# Minibinder against a Caudoviricetes helix-turn-helix DNA binding domain protein

The starting design is an 83-residue minibinder that rests two helices and a loop against its target, a helix-turn-helix DNA binding domain protein from unclassified Caudoviricetes. All structures here are computer models, and the effects on binding are predicted by scoring them, not measured.

Target: MANLNGENYVRMTPKLTHEQLEAIKSLREWKYTNLFYHMKHHGDWSQELKSLNSLSQDDILYVLVTGEYELEVDDYEAYLMGRVAHYKHVWNSFNDGGAKECMVAMDRALKRYRKFKTEEES

Starting design: SRRIPLTEENREFILFLLDLHLDKELFAGFSPEEREEIKEEAAERVFERVMANPDREEMMMKGYLEAAEILAEVAAEKLEERR

The predicted pose of the binder on its target:
Amino acid sequence: MANLNGENYVRMTPKLTHEQLEAIKSLREWKYTNLFYHMKHHGDWSQELKSLNSLSQDDILYVLVTGEYELEVDDYEAYLMGRVAHYKHVWNSFNDGGAKECMVAMDRALKRYRKFKTEEES
Amino acid sequence: SRRIPLTEENREFILFLLDLHLDKELFAGFSPEEREEIKEEAAERVFERVMANPDREEMMMKGYLEAAEILAEVAAEKLEERR
């Protein structure tokens, strides 16, 4: 018999796109009654939450409760994220205003790339 | 602080969480009737833990993890009864 103490049957960390992660973050501010209503109608997420339709109800709840996920990013997205983090570190560590400006520029590029990918995939 | 009364919607939500866990392969060895018995006992235990907490609305969500653990406990007890 498999181990039934609870820990062994929660086995997979959900893989999320950035859009799905942001959608789940917004759900954390909801009261559970609102969340339950929409979970009962899972598949009908709209507007900023449409990306949740491709996740299972269990995936959504797991991330909401545990905060555990794997961010699914392509190589260029990961590169831009790395540049943002680098300039943020330099700015914070050395109070470097030039690094702050570079961080803002890289962050803007990252957001534009994510929007481009979303529009291309539609 | 004031306890939130247990409503039919609260019960329905707990049962929904339990159903999500019971569909997993770990419980495939139980008949539908046995799964229902396990769910009913687990639901009572989850309700008790929710009612014992001062922030019951937040605990309804965190009950997702509690539900998994309690289901495993009830299932293990049912297997022991088969002996």
């Amino acid at each position: 018999m498999a181990n039934l103490n609870g820990e062994n049957y929660v086995r997979m960390t959900p893989k999320l796109t950035h859009e799905q992660l942001e959608a789940i973050k917004s759900l954390r501010e909801w009261k559970y009654t609102n969340l339950f209503y929409h979970m009962k109608h899972h598949g009908d997420w709209s507007q900023e939450l449409k990306s949740l339709n491709s996740l299972s109800q269990d995936d959504i709840l797991y991330v909401l409760v545990t905060g555990e996920y794997e961010l699914e990013v392509d190589d260029y997205e990961a590169y831009l994220m790395g540049r943002v983090a680098h300039y943020k570190h330099v700015w914070n560590s050395f109070n470097d205003g030039g690094a702050k400006e570079c961080m803002v520029a890289m962050d803007r590029a990252l957001k534009r790339y994510r929007k481009f990918k979303t529009e291309e995939e539609s | 602080s004031r306890r939130i009364p247990l409503t039919e919607e609260n019960r329905e939500f707990i049962l929904f969480l339990l159903d999500l866990h019971l569909d997993k392969e770990l419980f495939a060895g139980f008949s539908p009737e046995e799964r229902e018995e396990i769910k009913e006992e687990a639901a009572e235990r989850v309700f008790e833990r929710v009612m014992a907490n001062p922030d019951r609305e937040e605990m309804m969500m965190k009950g997702y993890l509690e539900a998994a653990e309690i289901l495993a406990e009830v299932a293990a007890e049912k297997l022991e009864e088969r002996r």

On binder helix 1, E9, E12, F13 and F16 gather around target F36, and N10 hydrogen-bonds to target Y32. In the binder's loop, K24 forms a salt bridge with target D58, while L26 lies against the target's N-terminal loop. On helix 3, Y64 and L65 meet the target helix carrying V65. Each variant is compared with the parent sequence, the best design up to that point.

## E12D

E12D is far less likely to bind, by the model. In the parent, E12 on helix 1 leans on target F36. Aspartate keeps the charge but is one methylene shorter, so it may cover the ring less well, though that hardly explains why no reliable pose emerges.

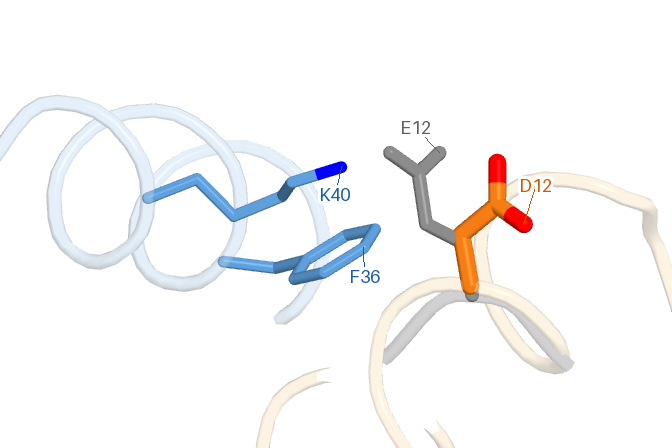
E12D beside target F36 and K40, with the old side chain gray, the new one orange and target residues blue. Here and below, any dashes link polar atoms that lie close in one sampled model; the text counts only contacts that most of the models share.

## F16M/A68T/L79W

F16M/A68T/L79W is predicted to be strongly deleterious. Parent F16 sits against target F36, M39 and Q57, and on helix 3, L79 touches target L4 while A68 has no stable partner. Trading a rigid ring for flexible methionine could loosen the packing, but the variant has no dependable pose and any of the mutations could be responsible.

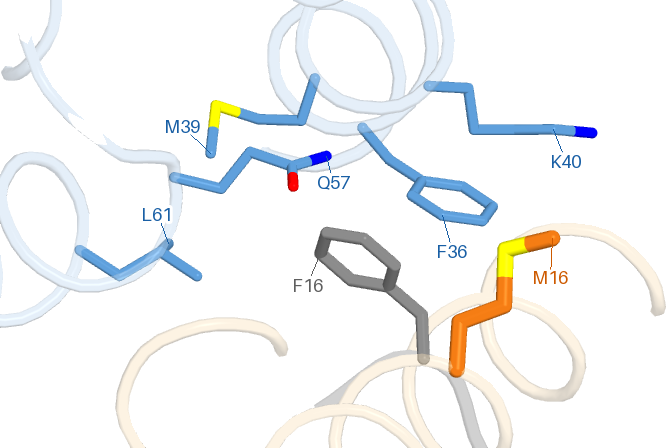
F16M overlaid on the parent's pose, with target F36, M39, K40, Q57 and L61.

## L26A/L65D/E73D

L26A/L65D/E73D underperforms badly in silico, and the model cannot place it with confidence. Alanine removes most of the side chain that covers target A2, L4 and Y9, and L65D puts a charge where leucine met target V65. Either could plausibly be costly. Binder E73, on helix 3, has no consistent contact to lose.

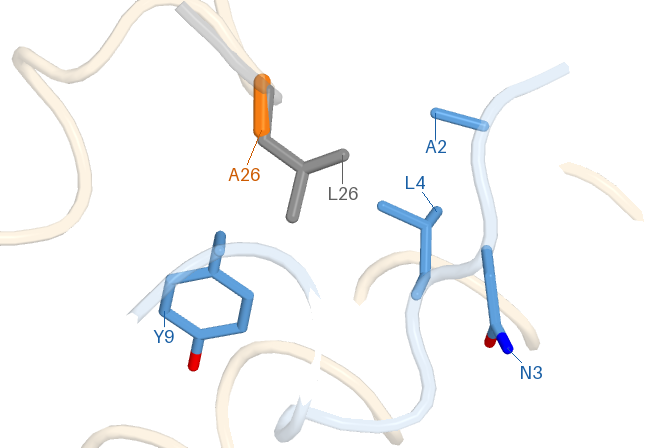
L26A overlaid on the parent's pose, with target A2, N3, L4 and Y9.

## F16N/Y64W/A72I

With F16N/Y64W/A72I, the modelled interface deteriorates sharply and the pose becomes uncertain. Asparagine puts a small polar group into the largely greasy site of F16. Tryptophan lacks the hydroxyl of Y64, which hydrogen-bonds to target D58 and lies along L61, Y62 and V65. Isoleucine adds bulk where binder A72 grazes target L4 and N5. These effects cannot be separated.

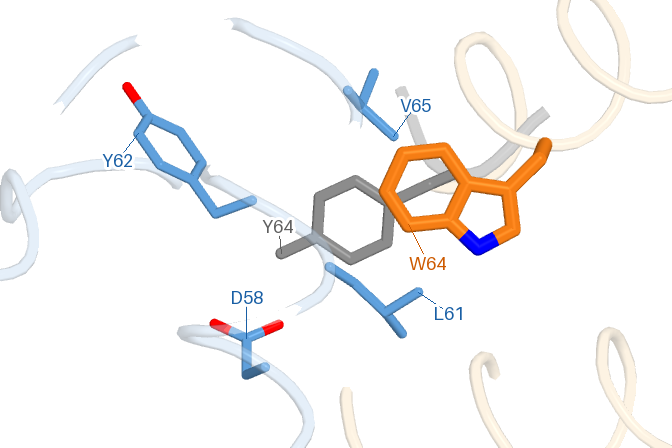
Y64W overlaid on the parent's pose, with target D58, L61, Y62 and V65.

## A76R

A76R is predicted to be beneficial. Position 76 on helix 3 only brushes target L4, whether alanine or arginine, so its own contacts do not explain the gain. The pose shifts, however: binder F16 reaches target L61, and binder H21 hydrogen-bonds to target Y9, suggesting an indirect benefit. This variant becomes the parent sequence.

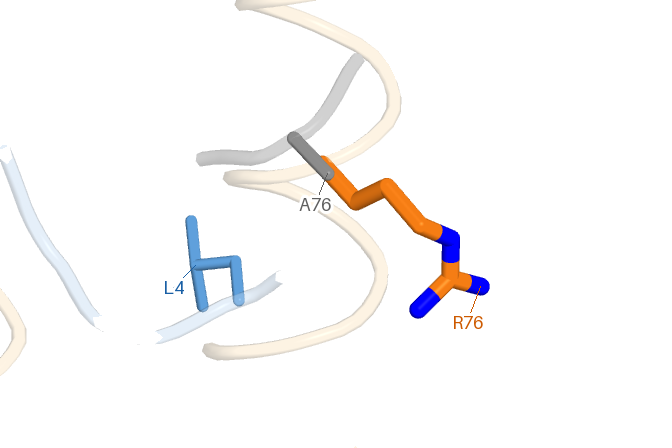
A76R next to target L4.

## Y64H

Y64H alone makes the design much less likely to bind, by the model, and leaves no trustworthy pose. Histidine is smaller and more polar than tyrosine. It probably cannot both reach target D58 and cover the hydrophobic surface of target L61, Y62 and V65.

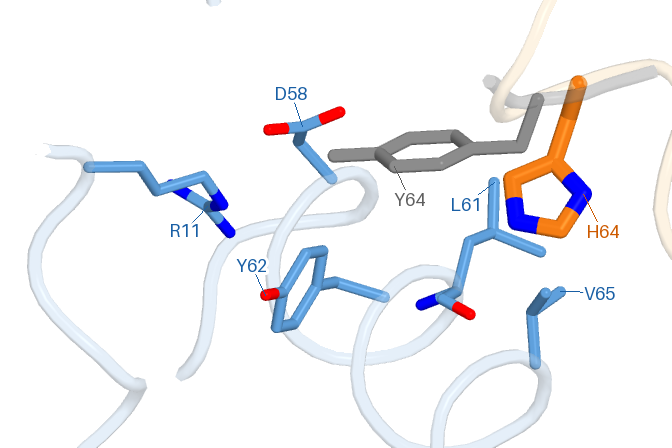
Y64H among target R11, D58, L61, Y62 and V65.

## F13Y/E57Q/Y64L

F13Y/E57Q/Y64L falls far short of the parent in silico, with no settled pose. F13Y adds a hydroxyl to a helix 1 ring lying against target Y32 and F36. E57Q neutralizes a helix 3 residue that contacts target K31 and Y32 and hydrogen-bonds to the Y32 backbone. Leucine at 64 cannot hydrogen-bond to target D58, a plausible contributor that is not isolated here.

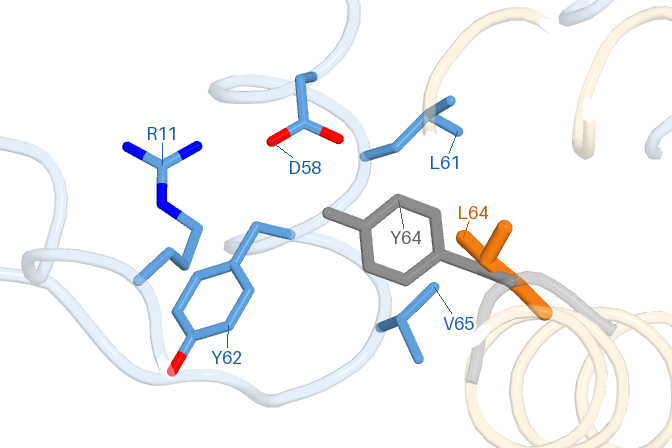
Y64L overlaid on the parent's pose, with target R11, D58, L61, Y62 and V65.

## L26K

L26K is predicted to be highly deleterious. Where leucine nestles against target A2, L4 and Y9, lysine barely reaches L4. The F16 contact with target L61 and the H21 hydrogen bond to target Y9 also disappear. A charged side chain seems a poor match for this nonpolar patch.

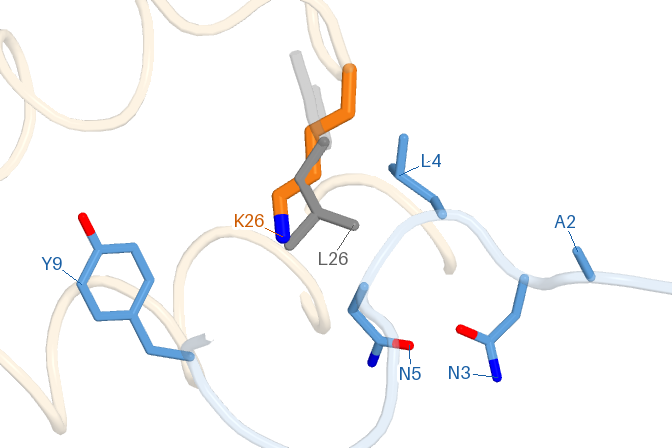
L26K facing target A2, N3, L4, N5 and Y9.

## K24L/L26A/A72R

The modelled interface deteriorates severely with K24L/L26A/A72R, and no convincing pose remains. K24L removes the salt bridge to target D58 from a residue that also rests on target Y9, and L26A strips hydrophobic cover nearby. A72R introduces a long cation at a position with no steady contact in the parent. The blame cannot be apportioned.

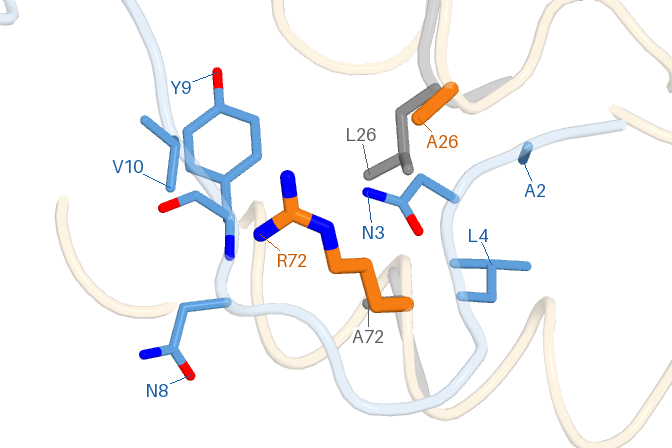
L26A and A72R overlaid on the parent's pose, with target A2, N3, L4, N8, Y9 and V10.

## F16A/L26Q/L79A

F16A/L26Q/L79A is far less likely to bind, by the model. It shrinks F16, which spans target F36, M39, Q57 and L61, makes position 26 polar, and trims L79, which in this parent touches target M1. Losing so much hydrophobic surface at once may be why the model finds no firm placement.

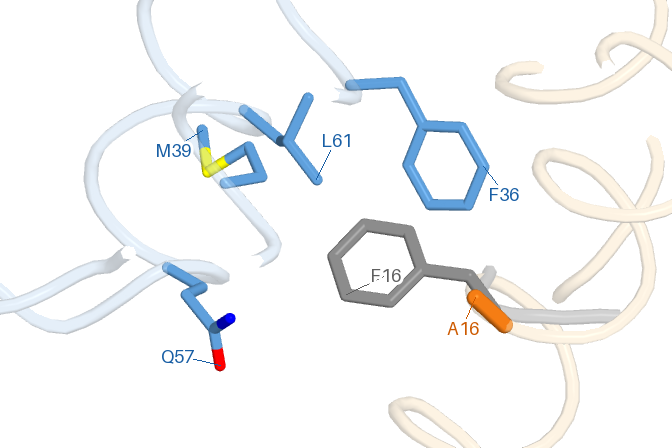
F16A overlaid on the parent's pose, with target F36, M39, Q57 and L61.

## L26V

L26V underperforms in silico. Valine still touches target A2, L4 and Y9, and binder R76 settles against L4, but H21 loses its packing on target Y9 and M60 on target Y32. The shorter, β-branched side chain may seat the binder differently, which suggests that shape matters here as well as hydrophobicity.

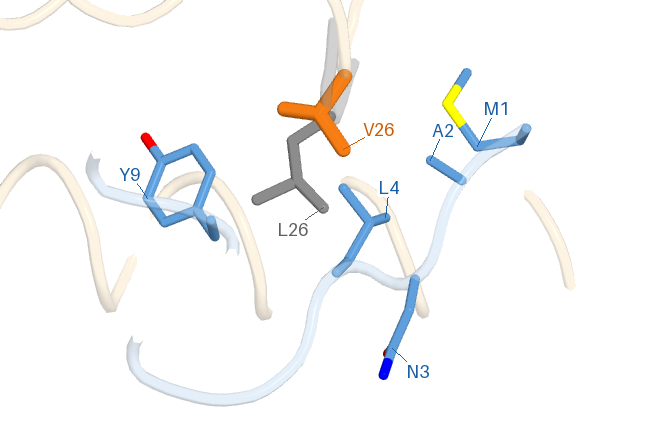
L26V against target M1, A2, N3, L4 and Y9.

## E12D on the A76R background

On this parent, E12D is predicted to be deleterious, though less severely than before. Aspartate keeps the contact with target F36 and binder R76 gains one with target L4, but the hydrogen bond from H21 to target Y9 is lost. Both backgrounds favor glutamate, for reasons the local contacts leave unclear.

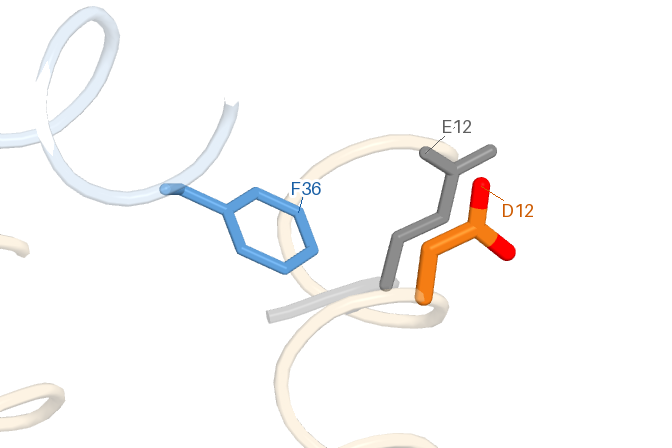
E12D beside target F36.

## E25I/M60L/A75Y

E25I/M60L/A75Y underperforms by a wide margin in silico, and the pose moves. In the loop, E25 skims target A2, whereas isoleucine packs on Y9. On helix 3, position 60 switches from target Y32 to L35, and position 75 goes from grazing target L4 to grazing N8.

Binder M59 picks up target Y32, but L26, E57 and M61 lose target L4, Y32 and L35, respectively. Binder K24 also ends up near the like-charged target R11. The new contacts apparently do not repay this disruption.

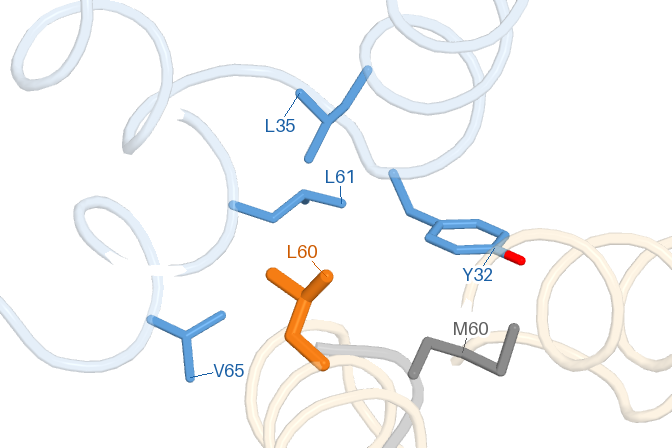
M60L with target Y32, L35, L61 and V65.

## N10E/G63S/A72L

With N10E/G63S/A72L, the modelled interface improves. Leucine at 72 packs on target L4 and Y9, where alanine had no steady contact. Position 10 trades its hydrogen bond to target Y32 for packing, and position 63 on helix 3 stays off the interface. Elsewhere, binder F27 reaches target L4 and R76 hydrogen-bonds to the backbone of target E7.

Fuller coverage of the target's N-terminal loop is a reasonable explanation, although no mutation is tested alone. All three are carried into the new parent sequence.

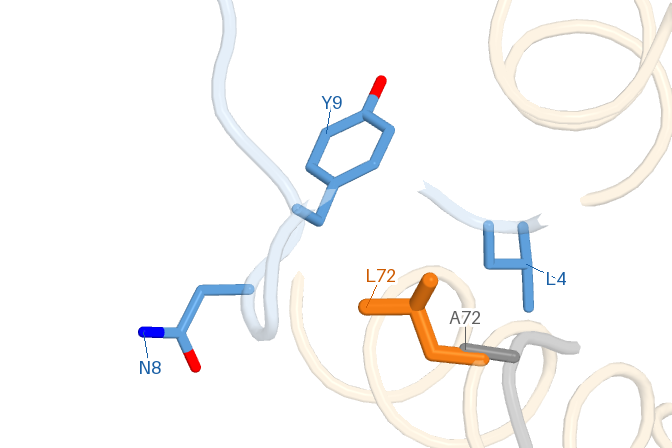
A72L with target L4, N8 and Y9.

## M61T

M61T is predicted to be neutral, so the parent keeps methionine. M61 on helix 3 packs against target Y32, L35 and L64, while the shorter threonine only skims these and target L61 and V65. Close packing at this position appears dispensable.

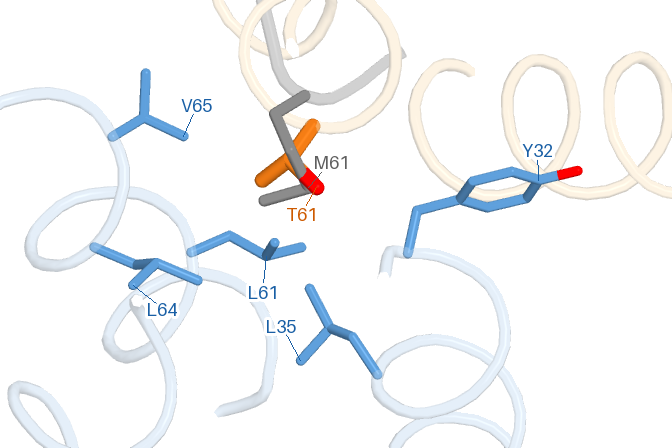
M61T near target Y32, L35, L61, L64 and V65.

## F16H/L20W/A75L

F16H/L20W/A75L is predicted to be strongly deleterious and yields no credible pose. Histidine brings polarity to the site of F16 against target F36, M39 and Q57. The other mutations enlarge residues already in contact, L20 on helix 1 with target Q57 and A75 with target L4, so crowding may also contribute.

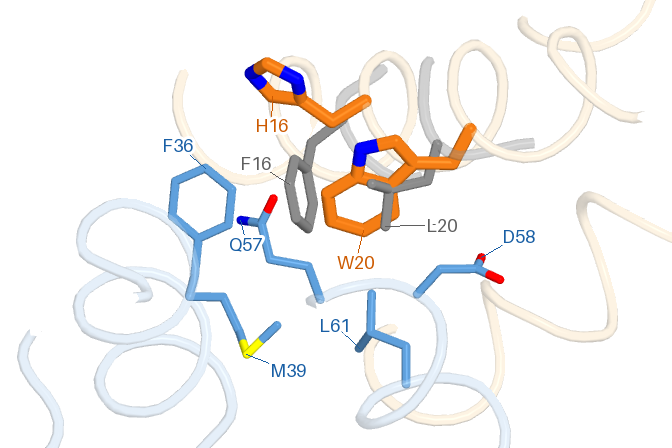
L20W and F16H overlaid on the parent's pose, with target F36, M39, Q57, D58 and L61.

## H21W/F30M/Y64W

H21W/F30M/Y64W is less likely to bind, by the model. Tryptophan at 64 still covers target L61, Y62 and V65 but loses D58, and tryptophan at 21 gives up the helix 1 hydrogen bond to target Y9. Binder F16 loses target Q57, and K24 and A68 no longer pack on Y9. In the loop, M30 reaches target L4, which F30 did not, but this seems too little to compensate.

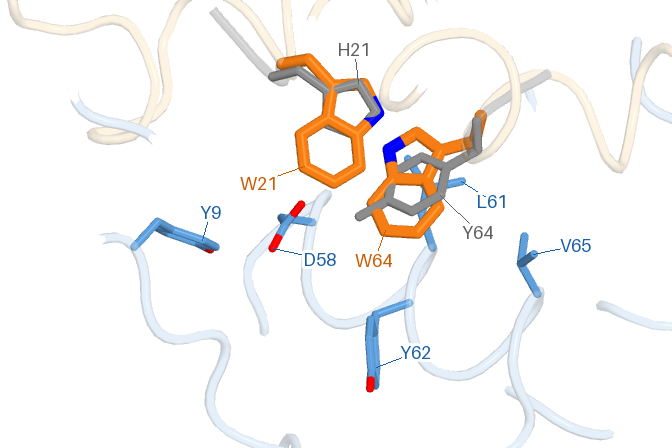
Y64W and H21W with target Y9, D58, L61, Y62 and V65.

## Final design

The best design carries N10E/G63S/A72L/A76R. By the model, it is far more likely to bind than the starting design, and its predicted interface is confident.

Final sequence: SRRIPLTEEEREFILFLLDLHLDKELFAGFSPEEREEIKEEAAERVFERVMANPDREEMMMKSYLEAAEILLEVAREKLEERR

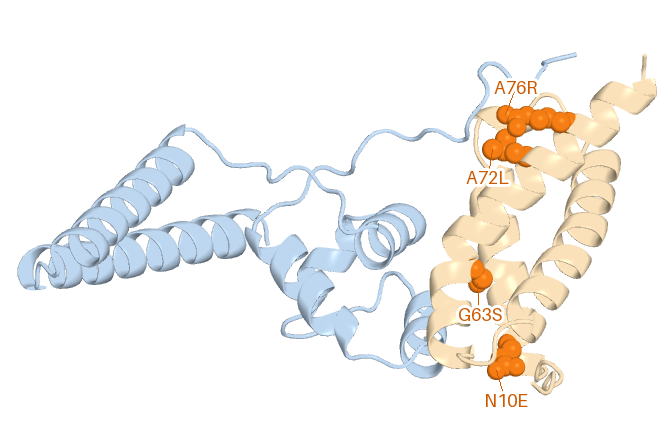
The final complex, with the target pale blue, the binder pale orange and side chains that differ from the start as orange spheres.

## What the target wants

The predictions favor hydrophobic cover on the target's N-terminal L4 and Y9. Binder position 26 does best as leucine, ahead of valine and well ahead of lysine. F27, L72, A75 and L79 complete this patch, with hydrogen bonds from H21 and K24 to target Y9 and from R76 to the target E7 backbone.

On the target's helices, the models favor tyrosine at binder position 64, which combines broad packing with a hydrogen bond to target D58, and lysine at 24 for the salt bridge to that same residue. Around target Y32, F36 and M39, they favor glutamate at 12 and phenylalanine at 13 and 16, although both rings are only ever changed alongside other mutations. Position 61 tolerates a smaller side chain.

The predictions argue against shortening E12, replacing Y64, or making L26 smaller or charged. More tentatively, they also discourage polar or small residues at 16 and extra bulk at 20 and 75.